Q: The target is proteasome lid subunit RPN8/RPN11 from Bacillaceae.

Target sequence: MNSMIEHCKQEMPYEACGLLSGRNGKNETLWKMKNIVKTPTSFAMDVNQMALTFNMMKQKVEQLTGIYHSHPTAAPYPSKNDIENTHYPKAAYFIVSFAFGTSNVKCYRIKNMKVTSLRIFLLD

Starting minibinder: MEIKRFKSFKEALEYLLKEFEETGEYSSQFKELVEEGLSIEEIVEKIVKEILFSQGDDDEPDVVFLEKDV

A: Every structure and binding effect here is a computed prediction, not a measurement.

Q: Is there any predicted binding penalty from E2D+F6Q+F9H in the binder?

A: Yes, a large one, and no reliable pose emerges. In the starting design, strand residue F6 rests against target F121, helix residue F9 lies on target K26 and L123, and E2 only grazes the target. Making both phenylalanines polar plausibly uncovers a greasy patch, though no edit is tested alone.

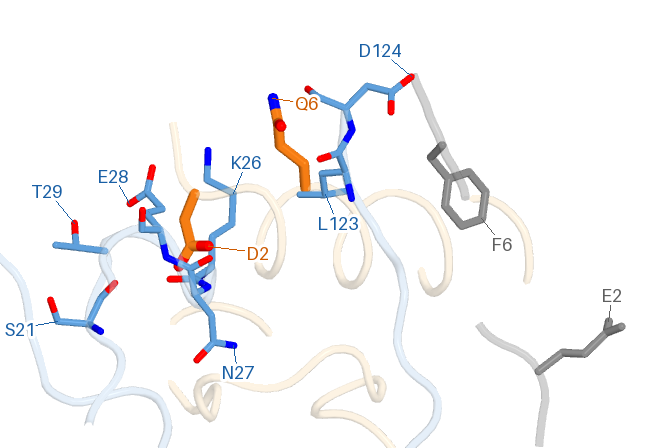
F6Q and E2D laid onto the earlier pose, with target K26, L123 and D124; old side chains are gray, new ones orange and target residues blue. These views use one predicted model apiece and draw its polar contacts as dashes; the text follows the consensus of the predictions, so the two can differ.

Q: Consider K4Y+V48N+D62Y. Does it raise, lower or preserve predicted binding?

A: It roughly preserves it. Binder Y4 keeps the strand's backbone hydrogen bonds and adds contact with target R119, while N48 reaches target N24. Loop residue 62 trades its salt bridge to target R119 for contacts with target R109 and L118. Gains and losses may cancel, and the start remains the working design.

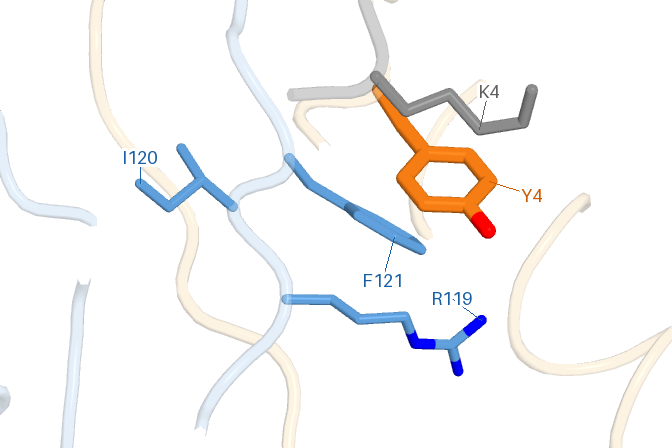
K4Y with target R119, I120 and F121.

Q: Does E36Q+Q55Y leave the target bound more firmly than the working design does?

A: No, about as firmly in the model, so neither edit is kept. Binder position 36, on a helix, makes no lasting target contact either way. In the loop, Q55 lies against target K90, which the tyrosine only brushes, while binder F53 picks up target N24.

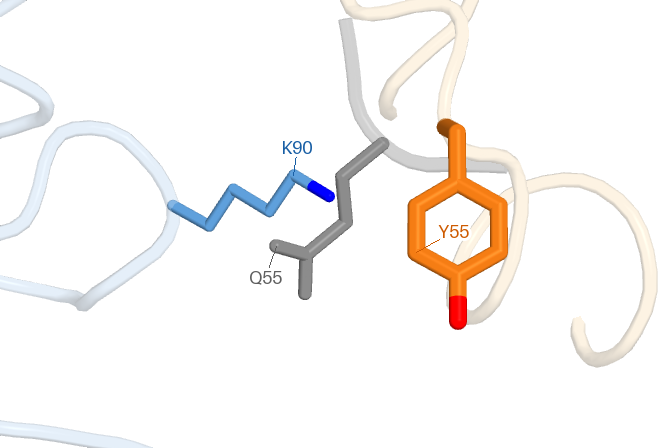
Q55Y with target K90, the old binder laid onto the new pose.

Q: Does binding get worse or better with K7R+L16V+V70L?

A: Worse, by prediction. The binder's terminal V70 nestles against target E28, T29 and L30. Leucine keeps these and adds target N27, but binder E67 loses contact with target E28. Binder R7 stays peripheral and V16 meets target F121. Crowding at the tail is possible, but the contacts give no clear cause.

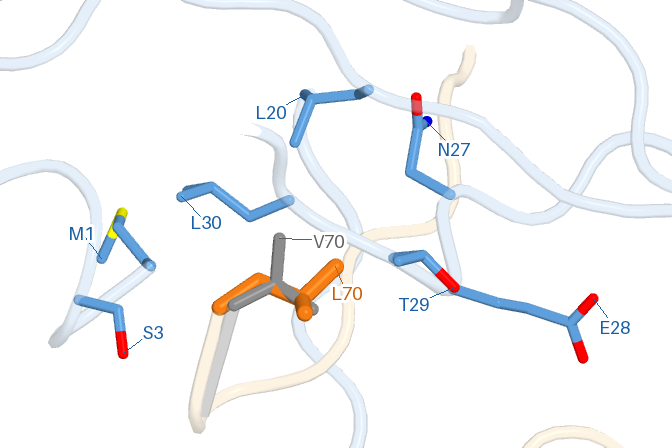
V70L with target N27, E28, T29 and L30.

Q: Which direction does predicted affinity move with F9Y+E19P+P61V?

A: It stays about level. Binder Y9 covers target K26 and L123 as phenylalanine does, and loop residue 61 remains marginal. Proline removes the salt bridge from binder helix residue E19 to target R119, which suggests that this pair is dispensable.

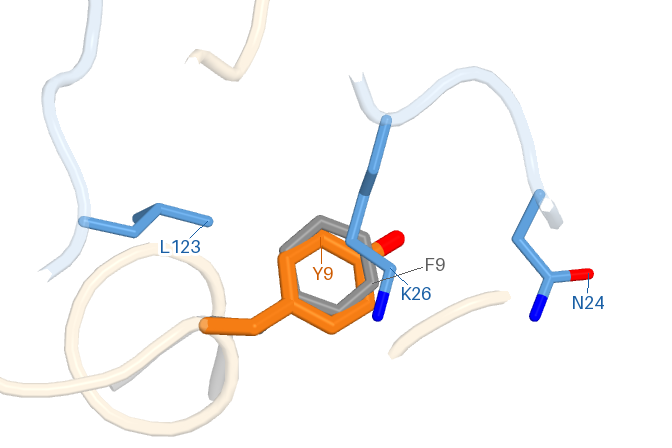
F9Y with target N24, K26 and L123.

Q: Any penalty from K4D+F6Y?

A: Yes, a heavy predicted one, with no dependable pose. Binder K4 and F6 pair through their backbones with the target strand from I120 to D124, and both touch target F121. Aspartate is a poor strand former, and tyrosine's hydroxyl may not fit here. Either could be responsible.

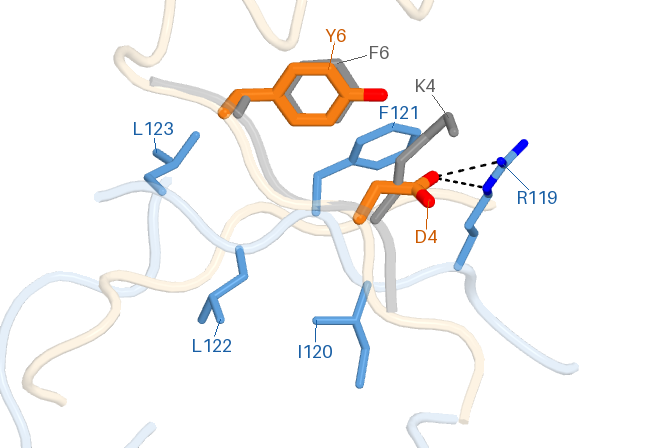
K4D and F6Y with target I120, F121 and L122.

Q: Consider D62Y+F65L. Is binding raised, lowered or preserved?

A: Lowered, the model says. Binder Y62 loses the salt bridge to target R119, while L65, on the second strand, still touches target K26, F121 and L123. Since D62Y also appears in a neutral variant, suspicion leans toward leucine filling that site less well than a ring.

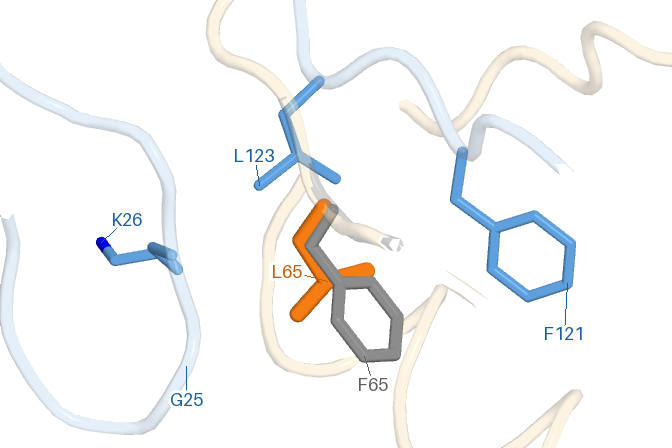
F65L with target K26, F121 and L123.

Q: Is the target held more firmly with R5F+L66W+V70M?

A: No, far less firmly in the prediction. Binder L66 sits among target M1, F94, I120 and L122. Tryptophan loses target I120 and reaches target M4, L20 and N27, while binder residues 67, 68 and 70 shed backbone hydrogen bonds to the target's first residues. The added bulk may pry the tail loose. Binder F5 touches target L122 just as arginine does.

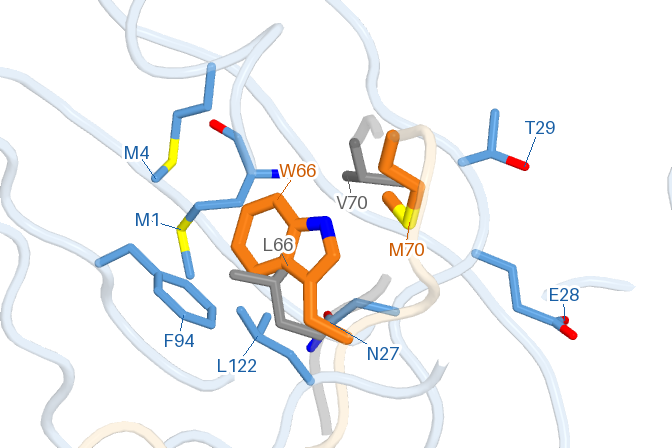
L66W and V70M with target M1, M4, F94 and L122.

Q: Is binding worse or better with F20M+Q55Y+E67K?

A: Much better, most likely, and this becomes the working design. Binder E67 sits close to target E28, so lysine removes a like-charge pairing while keeping the backbone bonds. Binder Y55 leaves target K90 to hydrogen-bond with the backbone of target G25, and binder F9, I47 and I51 gain contacts with target N24. Binder M20 stays off the interface, and D62 loses its salt bridge to target R119. Charge relief is an attractive explanation, since the earlier Q55Y variant is neutral, but the edits may cooperate.

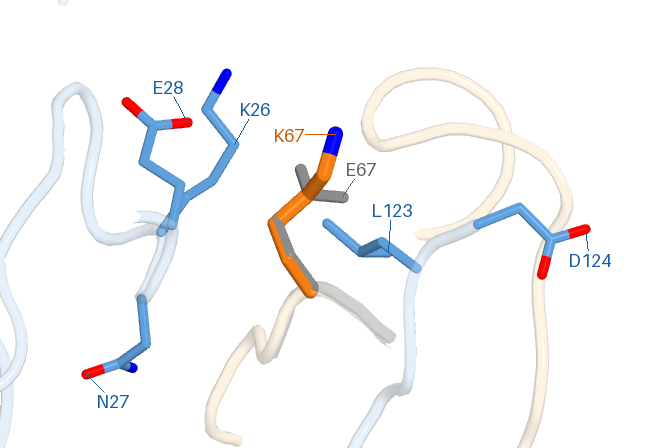
E67K with target K26, N27 and E28.

Q: Which way does affinity go with V64L+V70M?

A: Downward, as computed. Binder V64 fills a hydrophobic pocket of target A92, F94, C107, L118 and I120, and leucine loses the last of these. Binder M70 spreads to target L20 and N27, while K67 gains a salt bridge to target E28 but loses its backbone bond to target N27. Longer side chains may push the strand out of place.

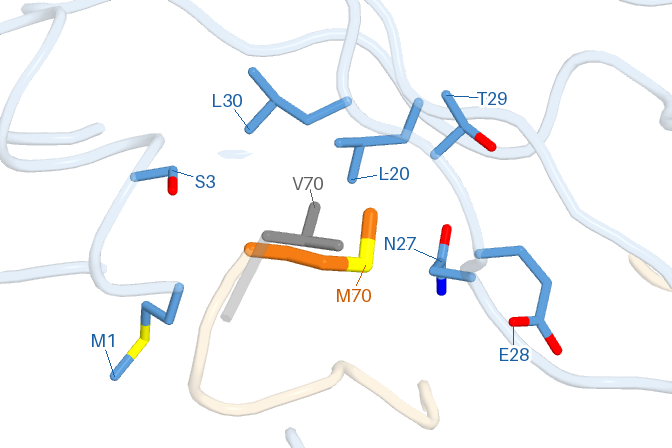
V70M with target L20, N27, E28 and L30.

Q: Does R5A+Y55Q+D62S carry a penalty?

A: Yes, a predicted one. Binder A5 hardly reaches target L122, Q55 abandons target G25 for K90, and S62 cannot keep the salt bridge that aspartate now makes with target R109. Each edit removes something, so the cost may be shared.

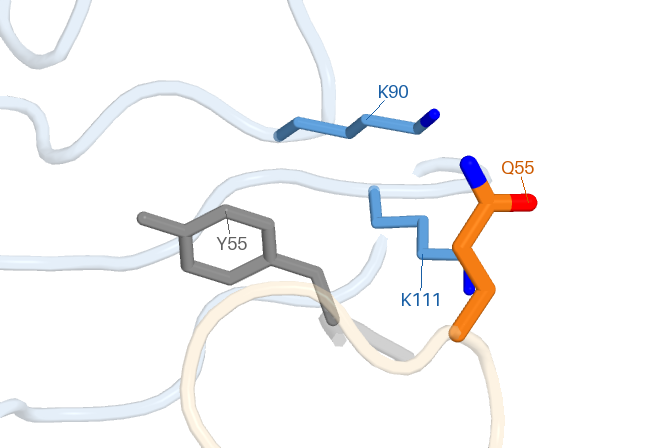
Y55Q with target K90 and K111, the old binder laid onto the new pose.

Q: Consider K4M+F65A. What happens to binding?

A: It is predicted to fall. Binder M4 makes the same contacts as lysine, but A65 no longer reaches target F121, and binder I47 and F53 let go of target N24. The missing ring is the likelier cause, in line with the F65L variant.

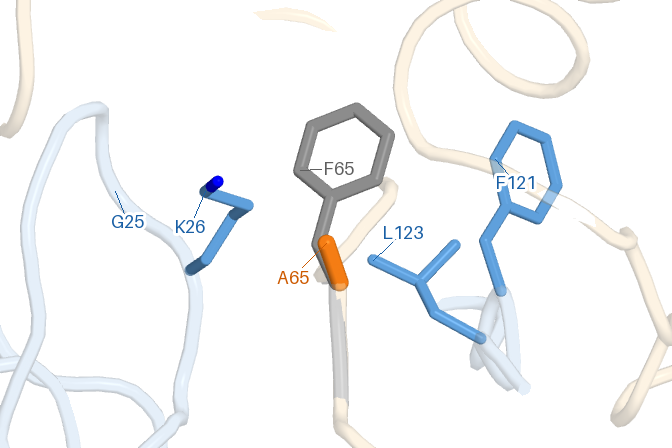
F65A with target K26, F121 and L123.

Q: Does F6L+L66V give a firmer hold than the working design?

A: No, a much weaker modelled one. Binder L6 still meets target F121, but the shorter V66 loses target I120, and binder F9 and I47 slip from target N24. Both edits shrink hydrophobic side chains, so looser packing is a reasonable inference.

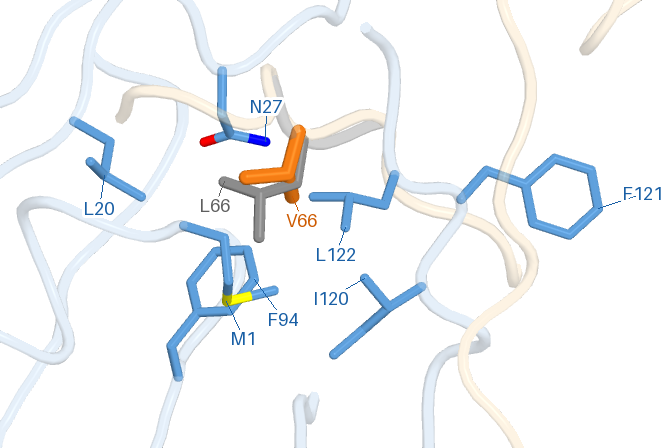
L66V with target M1, F94, I120 and L122.

Q: Worse or better with F9Y+F65Y?

A: Most likely neither, so the working design stands. Binder Y65 keeps phenylalanine's contacts, and Y9 holds target K26 and L123, although binder residues 9 and 53 each lose an interaction with target N24. Both sites seem to accept a hydroxyl on the ring.

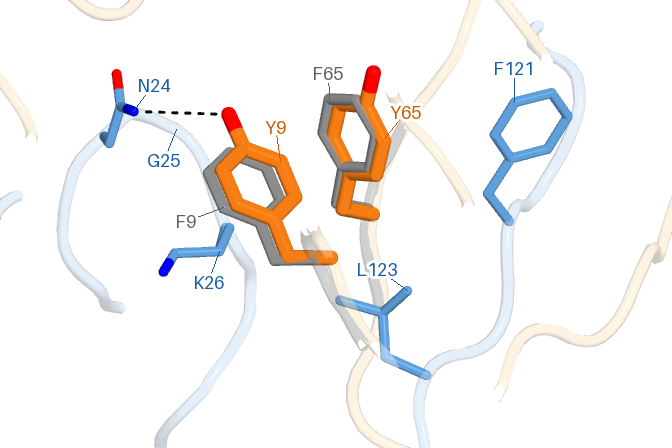
F65Y and F9Y with target K26, F121 and L123.

Q: Where does affinity move with A12V+D58Q+V64D?

A: Sharply downward in the prediction, with no trustworthy pose. V64D would bury a charge in the hydrophobic pocket around target F94, which is the leading suspect. However, D58Q also removes a loop salt bridge to target K111, and A12V enlarges a helix residue beside target F121 and L123.

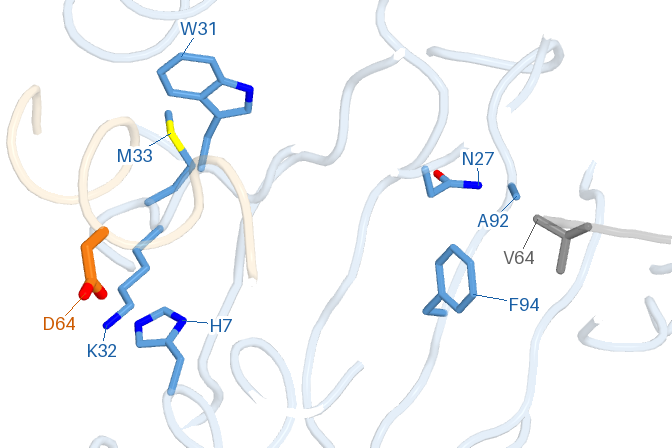
V64D laid onto the earlier pose, with target A92 and F94.

Q: Any cost to E2K+F6V+V63G?

A: Yes, a large predicted cost, and the model finds no convincing pose. Binder E2 has no stable contact to lose, but F6 and V63 both touch target F121 from separate strands. Shrinking them probably strips that cover, and glycine may also make the second strand too flexible.

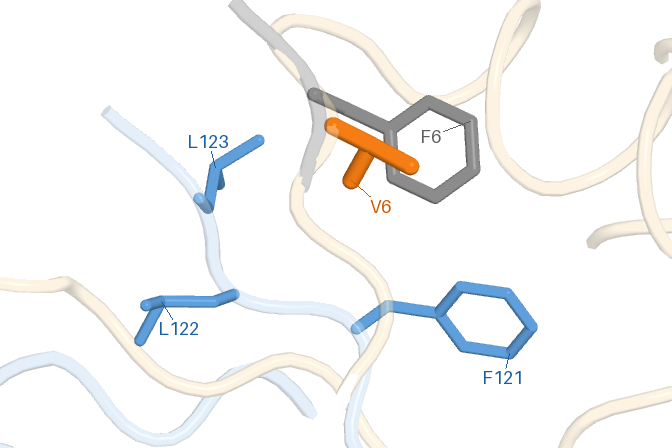
F6V with target F121, L122 and L123.

Q: Consider M1E+V48I. Does binding rise, fall or hold?

A: It is predicted to rise, and both edits join the working design. Binder M1 only skims target K106 and S117, and glutamate makes no lasting contact. Helix residue 48 brushes target N24 as either valine or isoleucine. The contacts do not explain this gain.

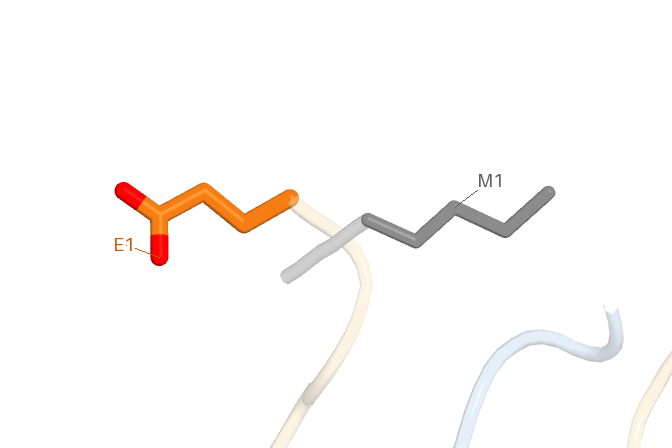
M1E, the old binder laid onto the new pose, with no target residue close enough to draw.

Q: Is the target bound more firmly with L52H+Y55F+V64I?

A: No, less firmly, as modelled. Without its hydroxyl, binder residue 55 loses the hydrogen bond to target G25. Binder H52 bonds to target Q63 in place of N24, and binder I47, I51 and F53 also lose interactions with target N24. Binder I64 keeps all of valine's pocket contacts, so the loop edits look more responsible.

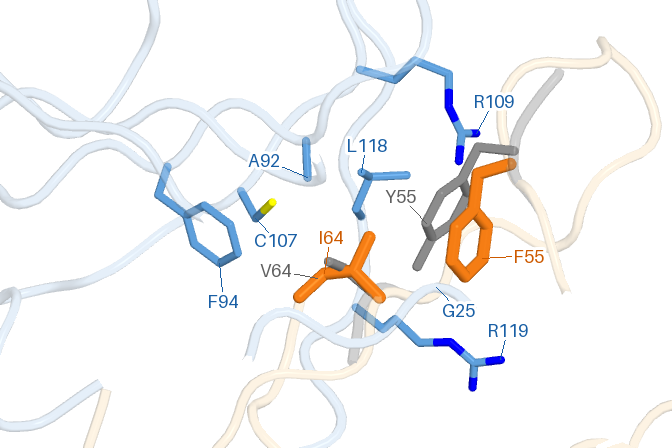
V64I and Y55F with target G25, F94, C107 and L118.

Q: Does binding get worse or better with A12E+E60D?

A: Much worse, most likely. The shorter binder D60 loses the salt bridge to target R109. Binder E12 puts a charge near target F121, and binder K4 and F6 lose backbone bonds to the target strand. A larger, charged residue at 12 may disturb that pairing, though it is not isolated.

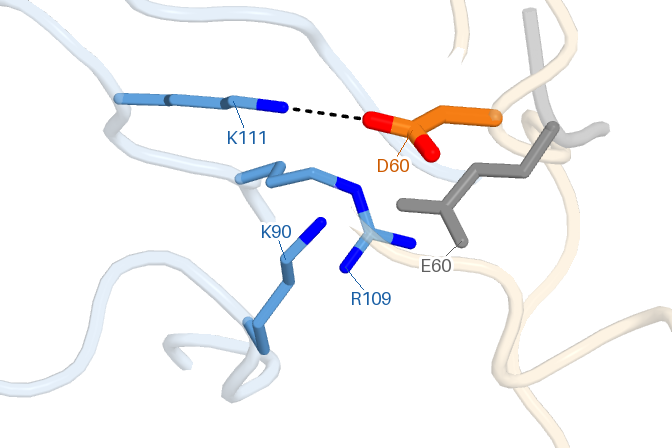
E60D with target K90, R109 and K111.

Q: Which design comes out best overall?

A: The one carrying M1E+F20M+V48I+Q55Y+E67K, which has a confidently modelled interface and is predicted to bind far better than the start.

Final sequence: EEIKRFKSFKEALEYLLKEMEETGEYSSQFKELVEEGLSIEEIVEKIIKEILFSYGDDDEPDVVFLKKDV

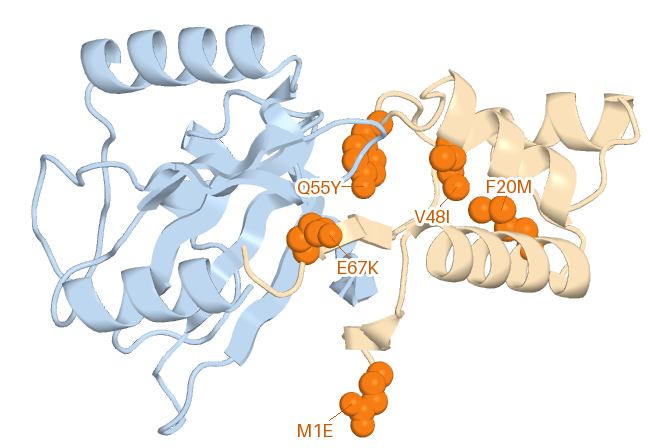
The final complex, with the target pale blue, the binder pale orange and side chains that differ from the start as orange spheres.

Q: What does this target want from a binder?

A: The predictions favor two binder strands, around residues 4 to 6 and 63 to 67, pairing with the target stretch from R119 to D124, plus a tail bonded to the target's first residues. Around target F121 and L123, they favor phenylalanine at binder 6, phenylalanine or tyrosine at 9 and 65, alanine at 12 and valine at 63. Binder V64 and L66 suit the hydrophobic surface around target F94, and V70 suits the tail.

Among polar contacts, they favor binder K67 beside target E28, Y55 bonded to target G25 with the neighboring loop on target N24, and acidic binder residues 58, 60 and 62 facing target R109 and K111.

They disfavor a charge at binder 12 or 64, an acid at 4 or 67, resizing 66, enlarging 70, and losing the ring at 6 or 65. Because every variant combines edits, each preference remains an inference.